# Interface mutations in a minibinder against an SprT-like domain-containing protein

Target, an SprT-like domain-containing protein: MNRSPAPPAIPLLRLKLEALTRLEQYRRQAERHFGRPLPRPRVRWDLRGSSAGQARFPAAGDPEIRFNAQLLADNGEAFIARTVPHELAHVVVHLLHRGRARPHGPEWRAVMILFGADPKRCHDYDLAQVRQRRMRRFSYRCDCRSHRISAIRHNRMLRGQVYLCRHCGGALRPDPDR

Starting binder, 77 residues: EGFEAALDEDDEDDEDDLDEFMAQLARPPTPRNLRRGRRLFRRFQRYERRQDRALERLARSGKSMSELLAILAALAA

Here is the predicted structure of the unmutated complex.
Amino acid sequence: MNRSPAPPAIPLLRLKLEALTRLEQYRRQAERHFGRPLPRPRVRWDLRGSSAGQARFPAAGDPEIRFNAQLLADNGEAFIARTVPHELAHVVVHLLHRGRARPHGPEWRAVMILFGADPKRCHDYDLAQVRQRRMRRFSYRCDCRSHRISAIRHNRMLRGQVYLCRHCGGALRPDPDR
Amino acid sequence: EGFEAALDEDDEDDEDDLDEFMAQLARPPTPRNLRRGRRLFRRFQRYERRQDRALERLARSGKSMSELLAILAALAA
Repeated sequence: MNRSPAPPAIPLLRLKLEALTRLEQYRRQAERHFGRPLPRPRVRWDLRGSSAGQARFPAAGDPEIRFNAQLLADNGEAFIARTVPHELAHVVVHLLHRGRARPHGPEWRAVMILFGADPKRCHDYDLAQVRQRRMRRFSYRCDCRSHRISAIRHNRMLRGQVYLCRHCGGALRPDPDR
Repeated sequence: EGFEAALDEDDEDDEDDLDEFMAQLARPPTPRNLRRGRRLFRRFQRYERRQDRALERLARSGKSMSELLAILAALAA
């Protein structure tokens, strides 16, 4: 069985599962406290750089939470205890107040207190290991910038999938220089 | 990151594969059934989101963390 460094892969899967289980526990706690249904957010592990998490609210569809998998891997339970309730609190506040509440205002702080989590708005994580991993990636571009694409998405594009740049709206196309 | 799939090209077809995966895990944990579940879970590694979506399904299944960790260990073997 060929594999990348196996120990990081298994611990990351475990950490993701622990984070997702904790997220579901907080969501159910909020449903019970506020007495109304709270849709499950979609979760992505695609955030990069120094940001730990991001709550997003598309015009159509369920709320989305993006987490930084590298920071989860590097910080473990500290990430789960801090970032998971932080981002879910944004989702809860958005759903209850239709986006009218300030992002780190009293409503958000009250939900953090409900979760038993620290209501500080910033988290200091160890960033020494933050960098892109050596996964096979493919270069694409639009009119405004270059994009690095996973092998999975590259294969989908070879079969006709179209991806659009979030900045300029243009379709991604192969970058032959890369 | 800085891009998104066009609306007509989302990952809806992976829901059928995820449903099959969860149905496979609901079967008795015989060595044959565990091998089938492990095979499916390993195939998801080729898809950026599908393995993570399987973890979401597991997290939402109502199983205890102890049960979930045992499942993950069996899938990783």

Binder helices 3 and 4 lie against a target helix bearing Leu13, Lys16, Leu17 and Leu20, with target Trp45 and several arginines nearby. The binder's N-terminal loop reaches a second patch around target Tyr163 and Arg166. All structures and binding outcomes are computed, not measured.

Each step mutates the working design, the best binder so far, and its mutations carry forward only where stated. Mutated positions belong to the binder, and their contact partners to the target.

## The N-terminal loop and helices 3 and 4

Step 1 combines Phe3Tyr and Arg53Tyr. Loop residue Phe3 nestles among target Ile149, Arg153, Tyr163 and Leu172, while Arg53 in helix 3 lies near the like-charged Arg42. The variant is predicted to lower affinity. The tyrosines hydrogen-bond to Arg153 and Arg42, respectively, but binder Asp52 loses its packing against Lys16, which may offset these gains.

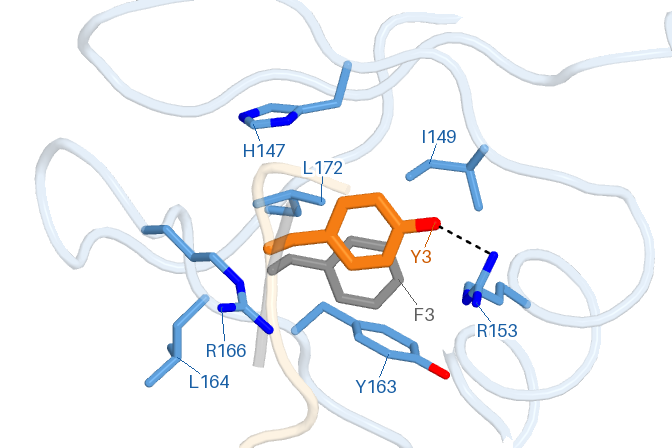
Phe3Tyr near target Ile149, Arg153 and Tyr163, with the old side chain gray, the new one orange and target residues blue. The close-ups each come from a single predicted structure, whose polar contacts are dashed; only those that persist from model to model count as bonds in the text.

Step 2 pairs Glu1Leu with Leu68Gln. Glu1 grazes target Arg166, and Leu68 in helix 4 rests on Leu17. The binder ends up far weaker in the prediction. No reliable pose emerges; a polar amide may suit Leu17 poorly, although neither mutation is tested alone.

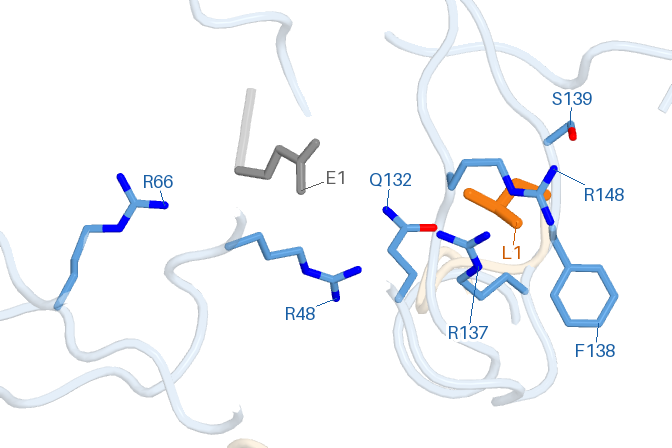
Glu1Leu overlaid on the earlier pose, near target Arg137, Phe138 and Arg148.

Step 3 makes Met65Tyr and Leu68Ile in helix 4. Both original residues touch target Leu17, and Met65 also reaches Glu18 and Thr21. Computed binding is essentially unaffected, and the working design stays. Both replacements keep these partners, suggesting that they preserve enough nonpolar packing.

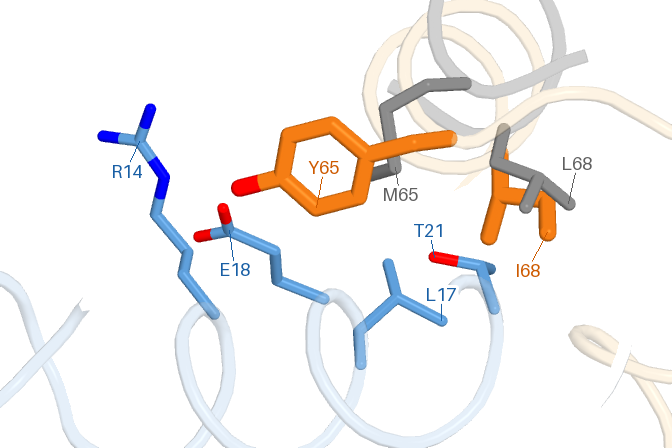
Met65Tyr and Leu68Ile by target Leu17, Glu18 and Thr21, with the old binder overlaid on the new pose.

Step 4 introduces Asp52Met and Leu68Tyr. Asp52 in helix 3 forms a salt bridge with target Lys16 and lies against Trp45; Leu68 meets Leu17. The variant is predicted to lower affinity sharply. It cannot be placed with confidence, so a lost polar interaction and crowding by tyrosine remain conjectures.

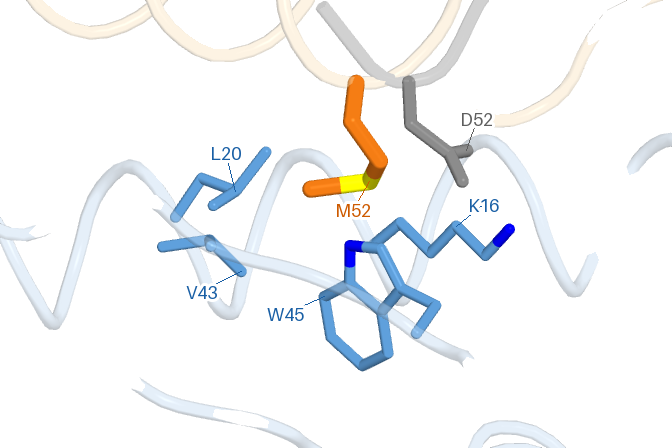
Asp52Met overlaid on the earlier pose, beside target Lys16 and Trp45.

Step 5 tests Asp11Tyr and Gln51Asn. Asp11 in helix 1 has no stable partner, while Gln51 in helix 3 leans on target Leu13. A weaker binder is expected. Tyr11 stays unengaged and the shorter Asn51 scarcely reaches Leu13, though that alone need not explain the decline.

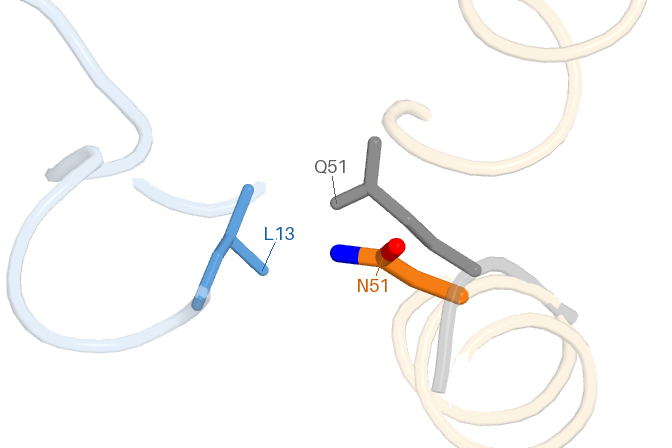
Gln51Asn beside target Leu13, with the old binder overlaid on the new pose.

Step 6 joins Glu9Asn, at a loop position without steady contacts, to Leu68Val, opposite target Leu17. Modelled binding is far worse. No dependable pose results. Since isoleucine is tolerated here, valine may be too short, but Glu9Asn could also contribute.

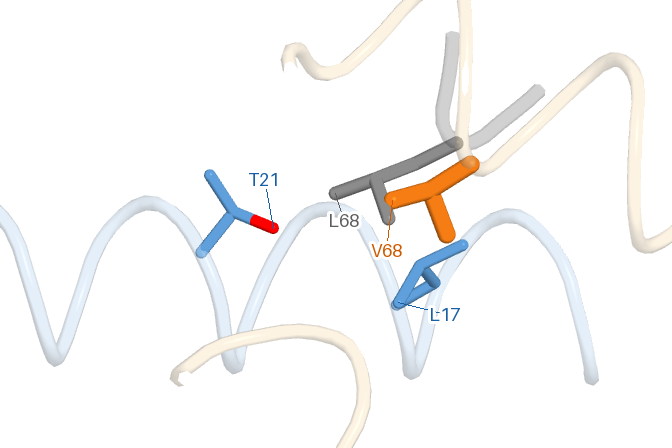
Leu68Val overlaid on the earlier pose, near target Leu17 and Thr21.

Step 7 places Glu48Lys and Glu56Gly in helix 3, where Glu48 forms a salt bridge with target Arg153 and Glu56 covers Leu20. The pair is predicted to reduce affinity. The bridge disappears, glycine hardly reaches Leu20, and binder Arg60 loses its hydrogen bond to the Pro41 backbone. Removing two acids probably suits this basic surface poorly.

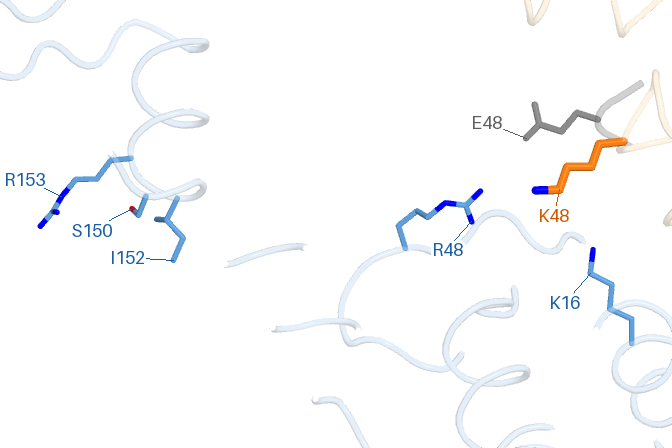
Glu48Lys with target Lys16, Arg48 and Arg153.

Step 8 combines Arg46Asn, at an unengaged helix 2 position, with Leu69Gln, where the helix 4 leucine lies along target Arg14. The binder comes out weaker in the calculation. Gln69 hydrogen-bonds to Glu18 and the pose moves, suggesting that this bond cannot replace nonpolar packing.

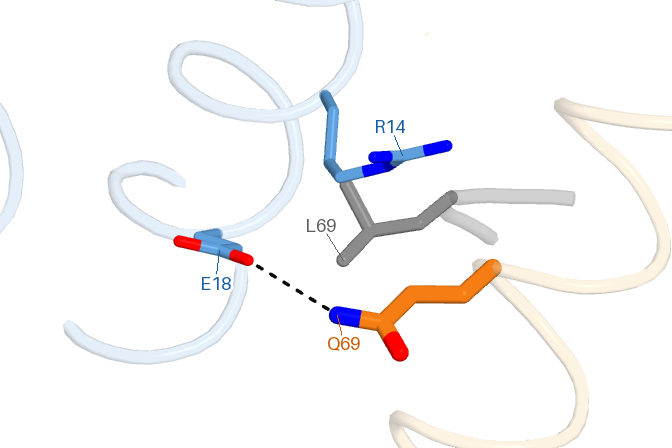
Leu69Gln with target Arg14 and Glu18.

## The chain ends and the helical face

Step 9 introduces Ala5Pro and Ala76Met. Ala5 touches target Tyr163, while Ala76, near the end of helix 4, brushes Ile10. Predicted binding is better, and both mutations enter the working design. Pro5 keeps Tyr163, Met76 reaches Leu13, and binder Ala59 gains Thr21. Loop stiffening, added hydrophobic coverage or both could be responsible.

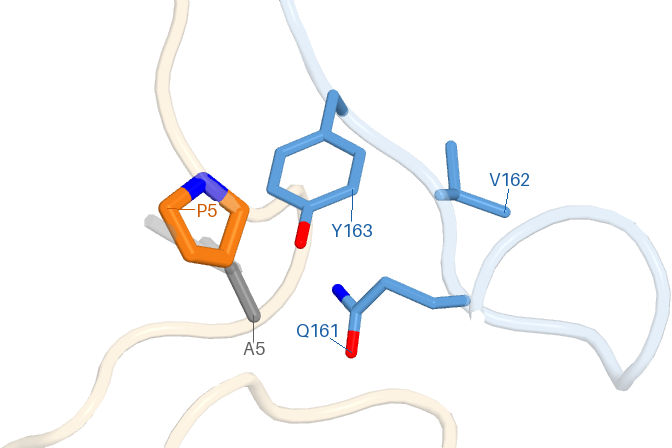
Ala5Pro beside target Gln161, Val162 and Tyr163.

Step 10 makes Tyr47Gln and Leu72Tyr. Loop residue Tyr47 has a backbone hydrogen bond with target Gln161; Leu72 in helix 4 sits among Leu13, Arg14 and Leu17. The variant is computed to lower affinity. Tyr72 retains its neighbours but Gln47 disengages, so the lost bond or the bulkier ring may be the cost.

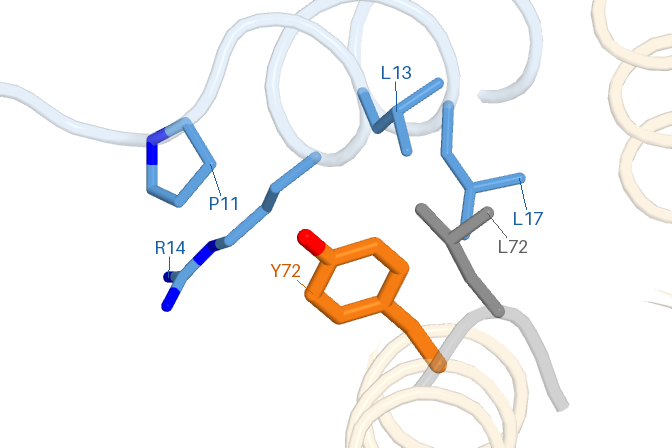
Leu72Tyr among target Leu13, Arg14 and Leu17.

Step 11 pairs Phe3Met with Gln45Trp. Phe3 occupies the patch around target Tyr163, and Gln45 in helix 2 skims Arg159 and Gln161. The result is a weaker predicted binder. Met3 keeps the packing partners and Trp45 adds little, while binder positions 1 and 3 lose backbone hydrogen bonds to Arg166. Flexible methionine may fit less snugly than phenylalanine.

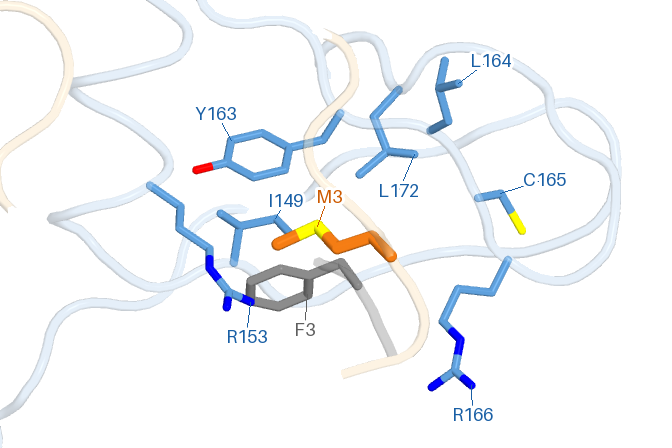
Phe3Met with target Ile149, Tyr163, Arg166 and Leu172.

Step 12 tests Asp11Gln and Ala59Glu. Asp11 lacks a lasting contact, whereas Ala59 in helix 3 fits against target Leu20 and Thr21. Computed binding is much worse. The pose is uncertain, plausibly because a large, charged side chain cannot fit alanine's space.

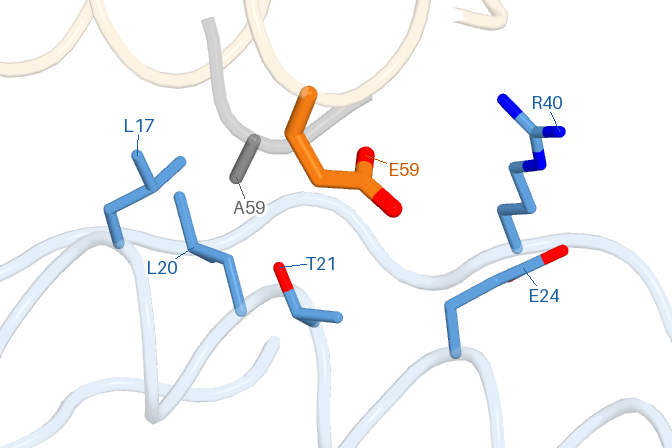
Ala59Glu near target Leu20, Thr21 and Glu24.

## Around target Leu13, Lys16 and Trp45

Step 13 combines Gln51Ile and Asp52Phe, replacing the residue on target Leu13 and the one against Lys16 and Trp45. A large loss of affinity is predicted. Ile51 only grazes Leu13, while Phe52 spreads across Leu13, Lys16, Leu17, Leu20 and Trp45 without the salt bridge. The pose changes and binder Leu55 loses Leu13 and Lys16, suggesting that the ring displaces existing packing.

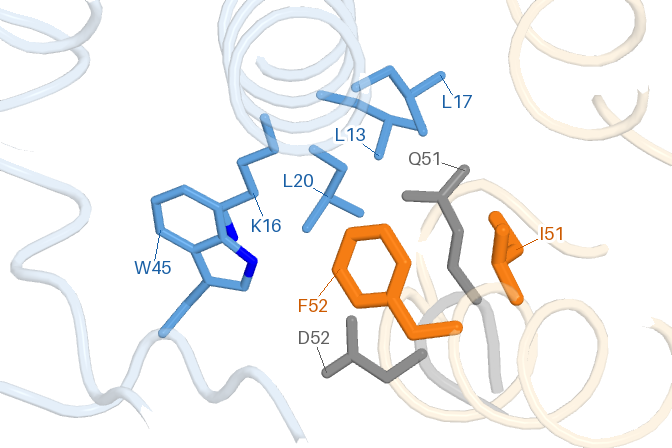
Asp52Phe and Gln51Ile by target Leu13, Lys16 and Trp45, with the old binder overlaid on the new pose.

Step 14 makes Gln51Asp and Met76Phe, at positions that both contact target Leu13. The binder is expected to be far weaker. Phe76 touches Ile10 and Leu13, Asp51 largely withdraws, and binder Glu48 loses a salt bridge to Arg156. A carboxylate beside leucine or a rigid ring at position 76 may be unfavorable.

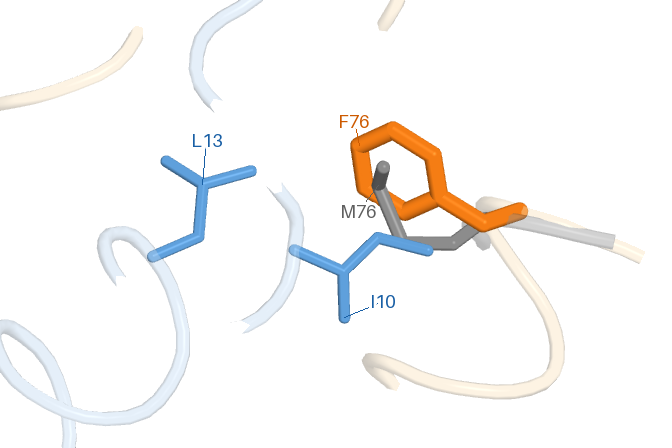
Met76Phe by target Ile10 and Leu13, with the old binder overlaid on the new pose.

Step 15 introduces Glu4Asp and Asp52Asn. Glu4 has a backbone hydrogen bond with target Leu164 and a salt bridge with Arg166; Asp52 bridges to Lys16. Modelled binding improves, and both mutations are kept. The pose shifts, Asp4 disengages and neighbouring loop contacts loosen. Asn52 stays on Trp45 and hydrogen-bonds to Lys16, which gains a salt bridge with binder Glu48. This rearrangement may outweigh the loop's losses.

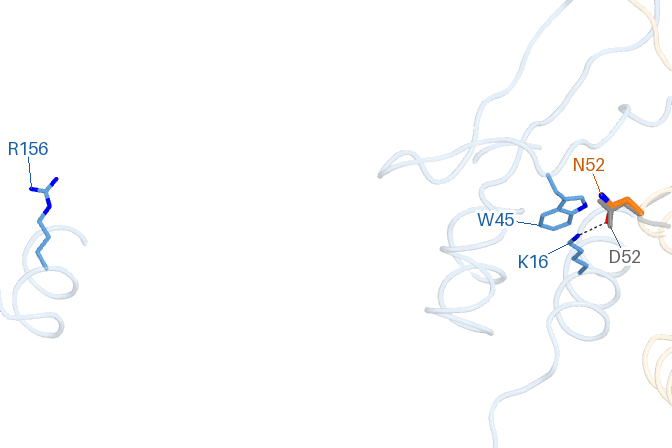
Asp52Asn with target Lys16, Trp45 and Arg156.

Step 16 pairs Asp8Pro, at a loop position with no steady partner, with Gln51Thr, facing target Leu13. The variant is predicted to enhance affinity and becomes the working design. Pro8 remains unengaged, Thr51 only brushes Leu13, and binder Met76 gains Ile10. The mutated residues' own contacts do not explain the gain; altered backbone preferences might.

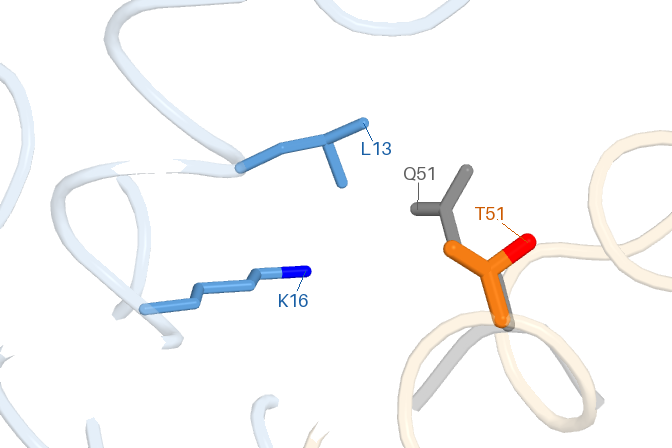
Gln51Thr beside target Leu13 and Lys16.

## Helix 4 along target Arg14 and Glu18

Step 17 tests Ser64Pro and Leu69Gln. Loop residue Ser64 has no persistent contact, while Leu69 now rests on target Arg14 and Glu18. The binder ends up much weaker in the prediction. Gln69 scarcely meets Glu18, the pose moves, and binder Leu68 leaves Leu17. Regained N-terminal contacts apparently cannot compensate for disturbed helix 4 packing.

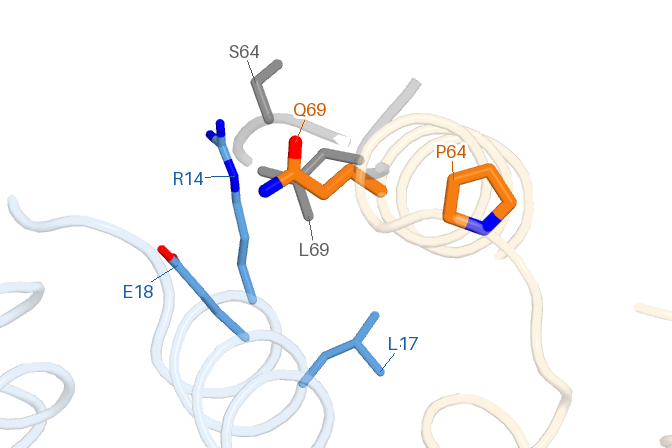
Leu69Gln and Ser64Pro with target Arg14, Leu17 and Glu18.

Step 18 combines Leu69Tyr, opposite target Arg14 and Glu18, with Met76Ala, where methionine covers Ile10 and Leu13. Computed binding is worse. Tyr69 keeps Arg14 and hydrogen-bonds to Glu18, but Ala76 touches only Ile10, and binder Leu72 loses Leu17 as the pose shifts. Reduced hydrophobic coverage is a likely cause.

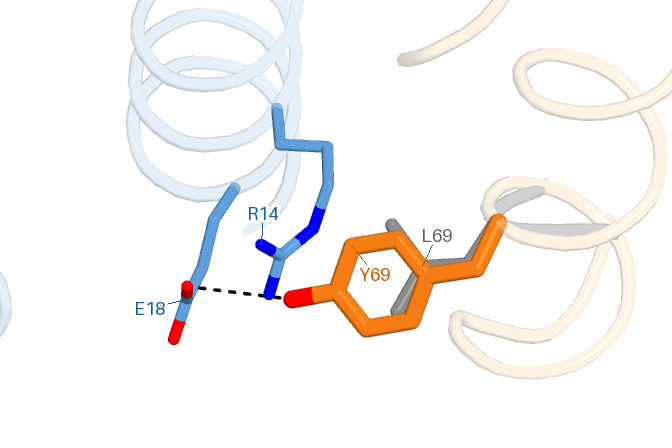
Leu69Tyr by target Arg14 and Glu18, with the old binder overlaid on the new pose.

## The complete interface

The best design carries Glu4Asp, Ala5Pro, Asp8Pro, Gln51Thr, Asp52Asn and Ala76Met. It has a confidently modelled interface and is predicted to bind far better than the starting binder.

Final sequence: EGFDPALPEDDEDDEDDLDEFMAQLARPPTPRNLRRGRRLFRRFQRYERRTNRALERLARSGKSMSELLAILAALMA

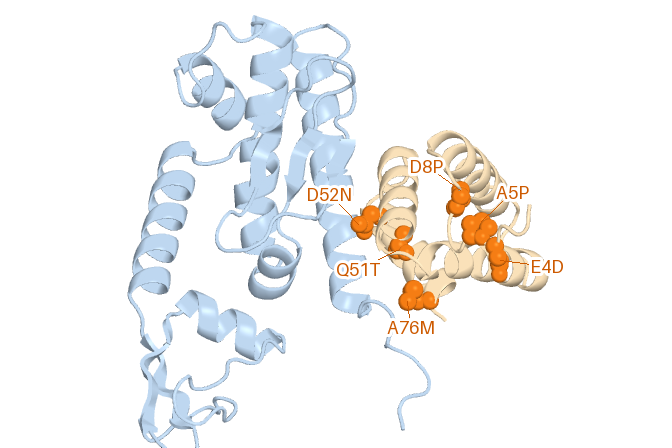
The final complex, with the target pale blue, the binder pale orange and side chains that differ from the start as orange spheres.

The predictions favor a nonpolar binder face along the target helix from Ile10 to Thr21: leucines at 55, 69 and 72, leucine or isoleucine at 68, methionine or tyrosine at 65, methionine at 76 and a small alanine at 59. Beside it, they favor compact, polar Asn52 against target Lys16 and Trp45, acidic Glu48 paired with Lys16, Glu56 over Leu20, and Arg60 bonded to the Pro41 backbone. The N-terminal loop's contacts appear less important than these.

Because mutations come in pairs, individual preferences remain inferences. The predictions argue against glutamine or tyrosine at binder positions 68 and 69, valine at 68, large hydrophobic residues at 52 and glutamate at 59. They also suggest that an extra contact is seldom worth disturbing the packing of helices 3 and 4.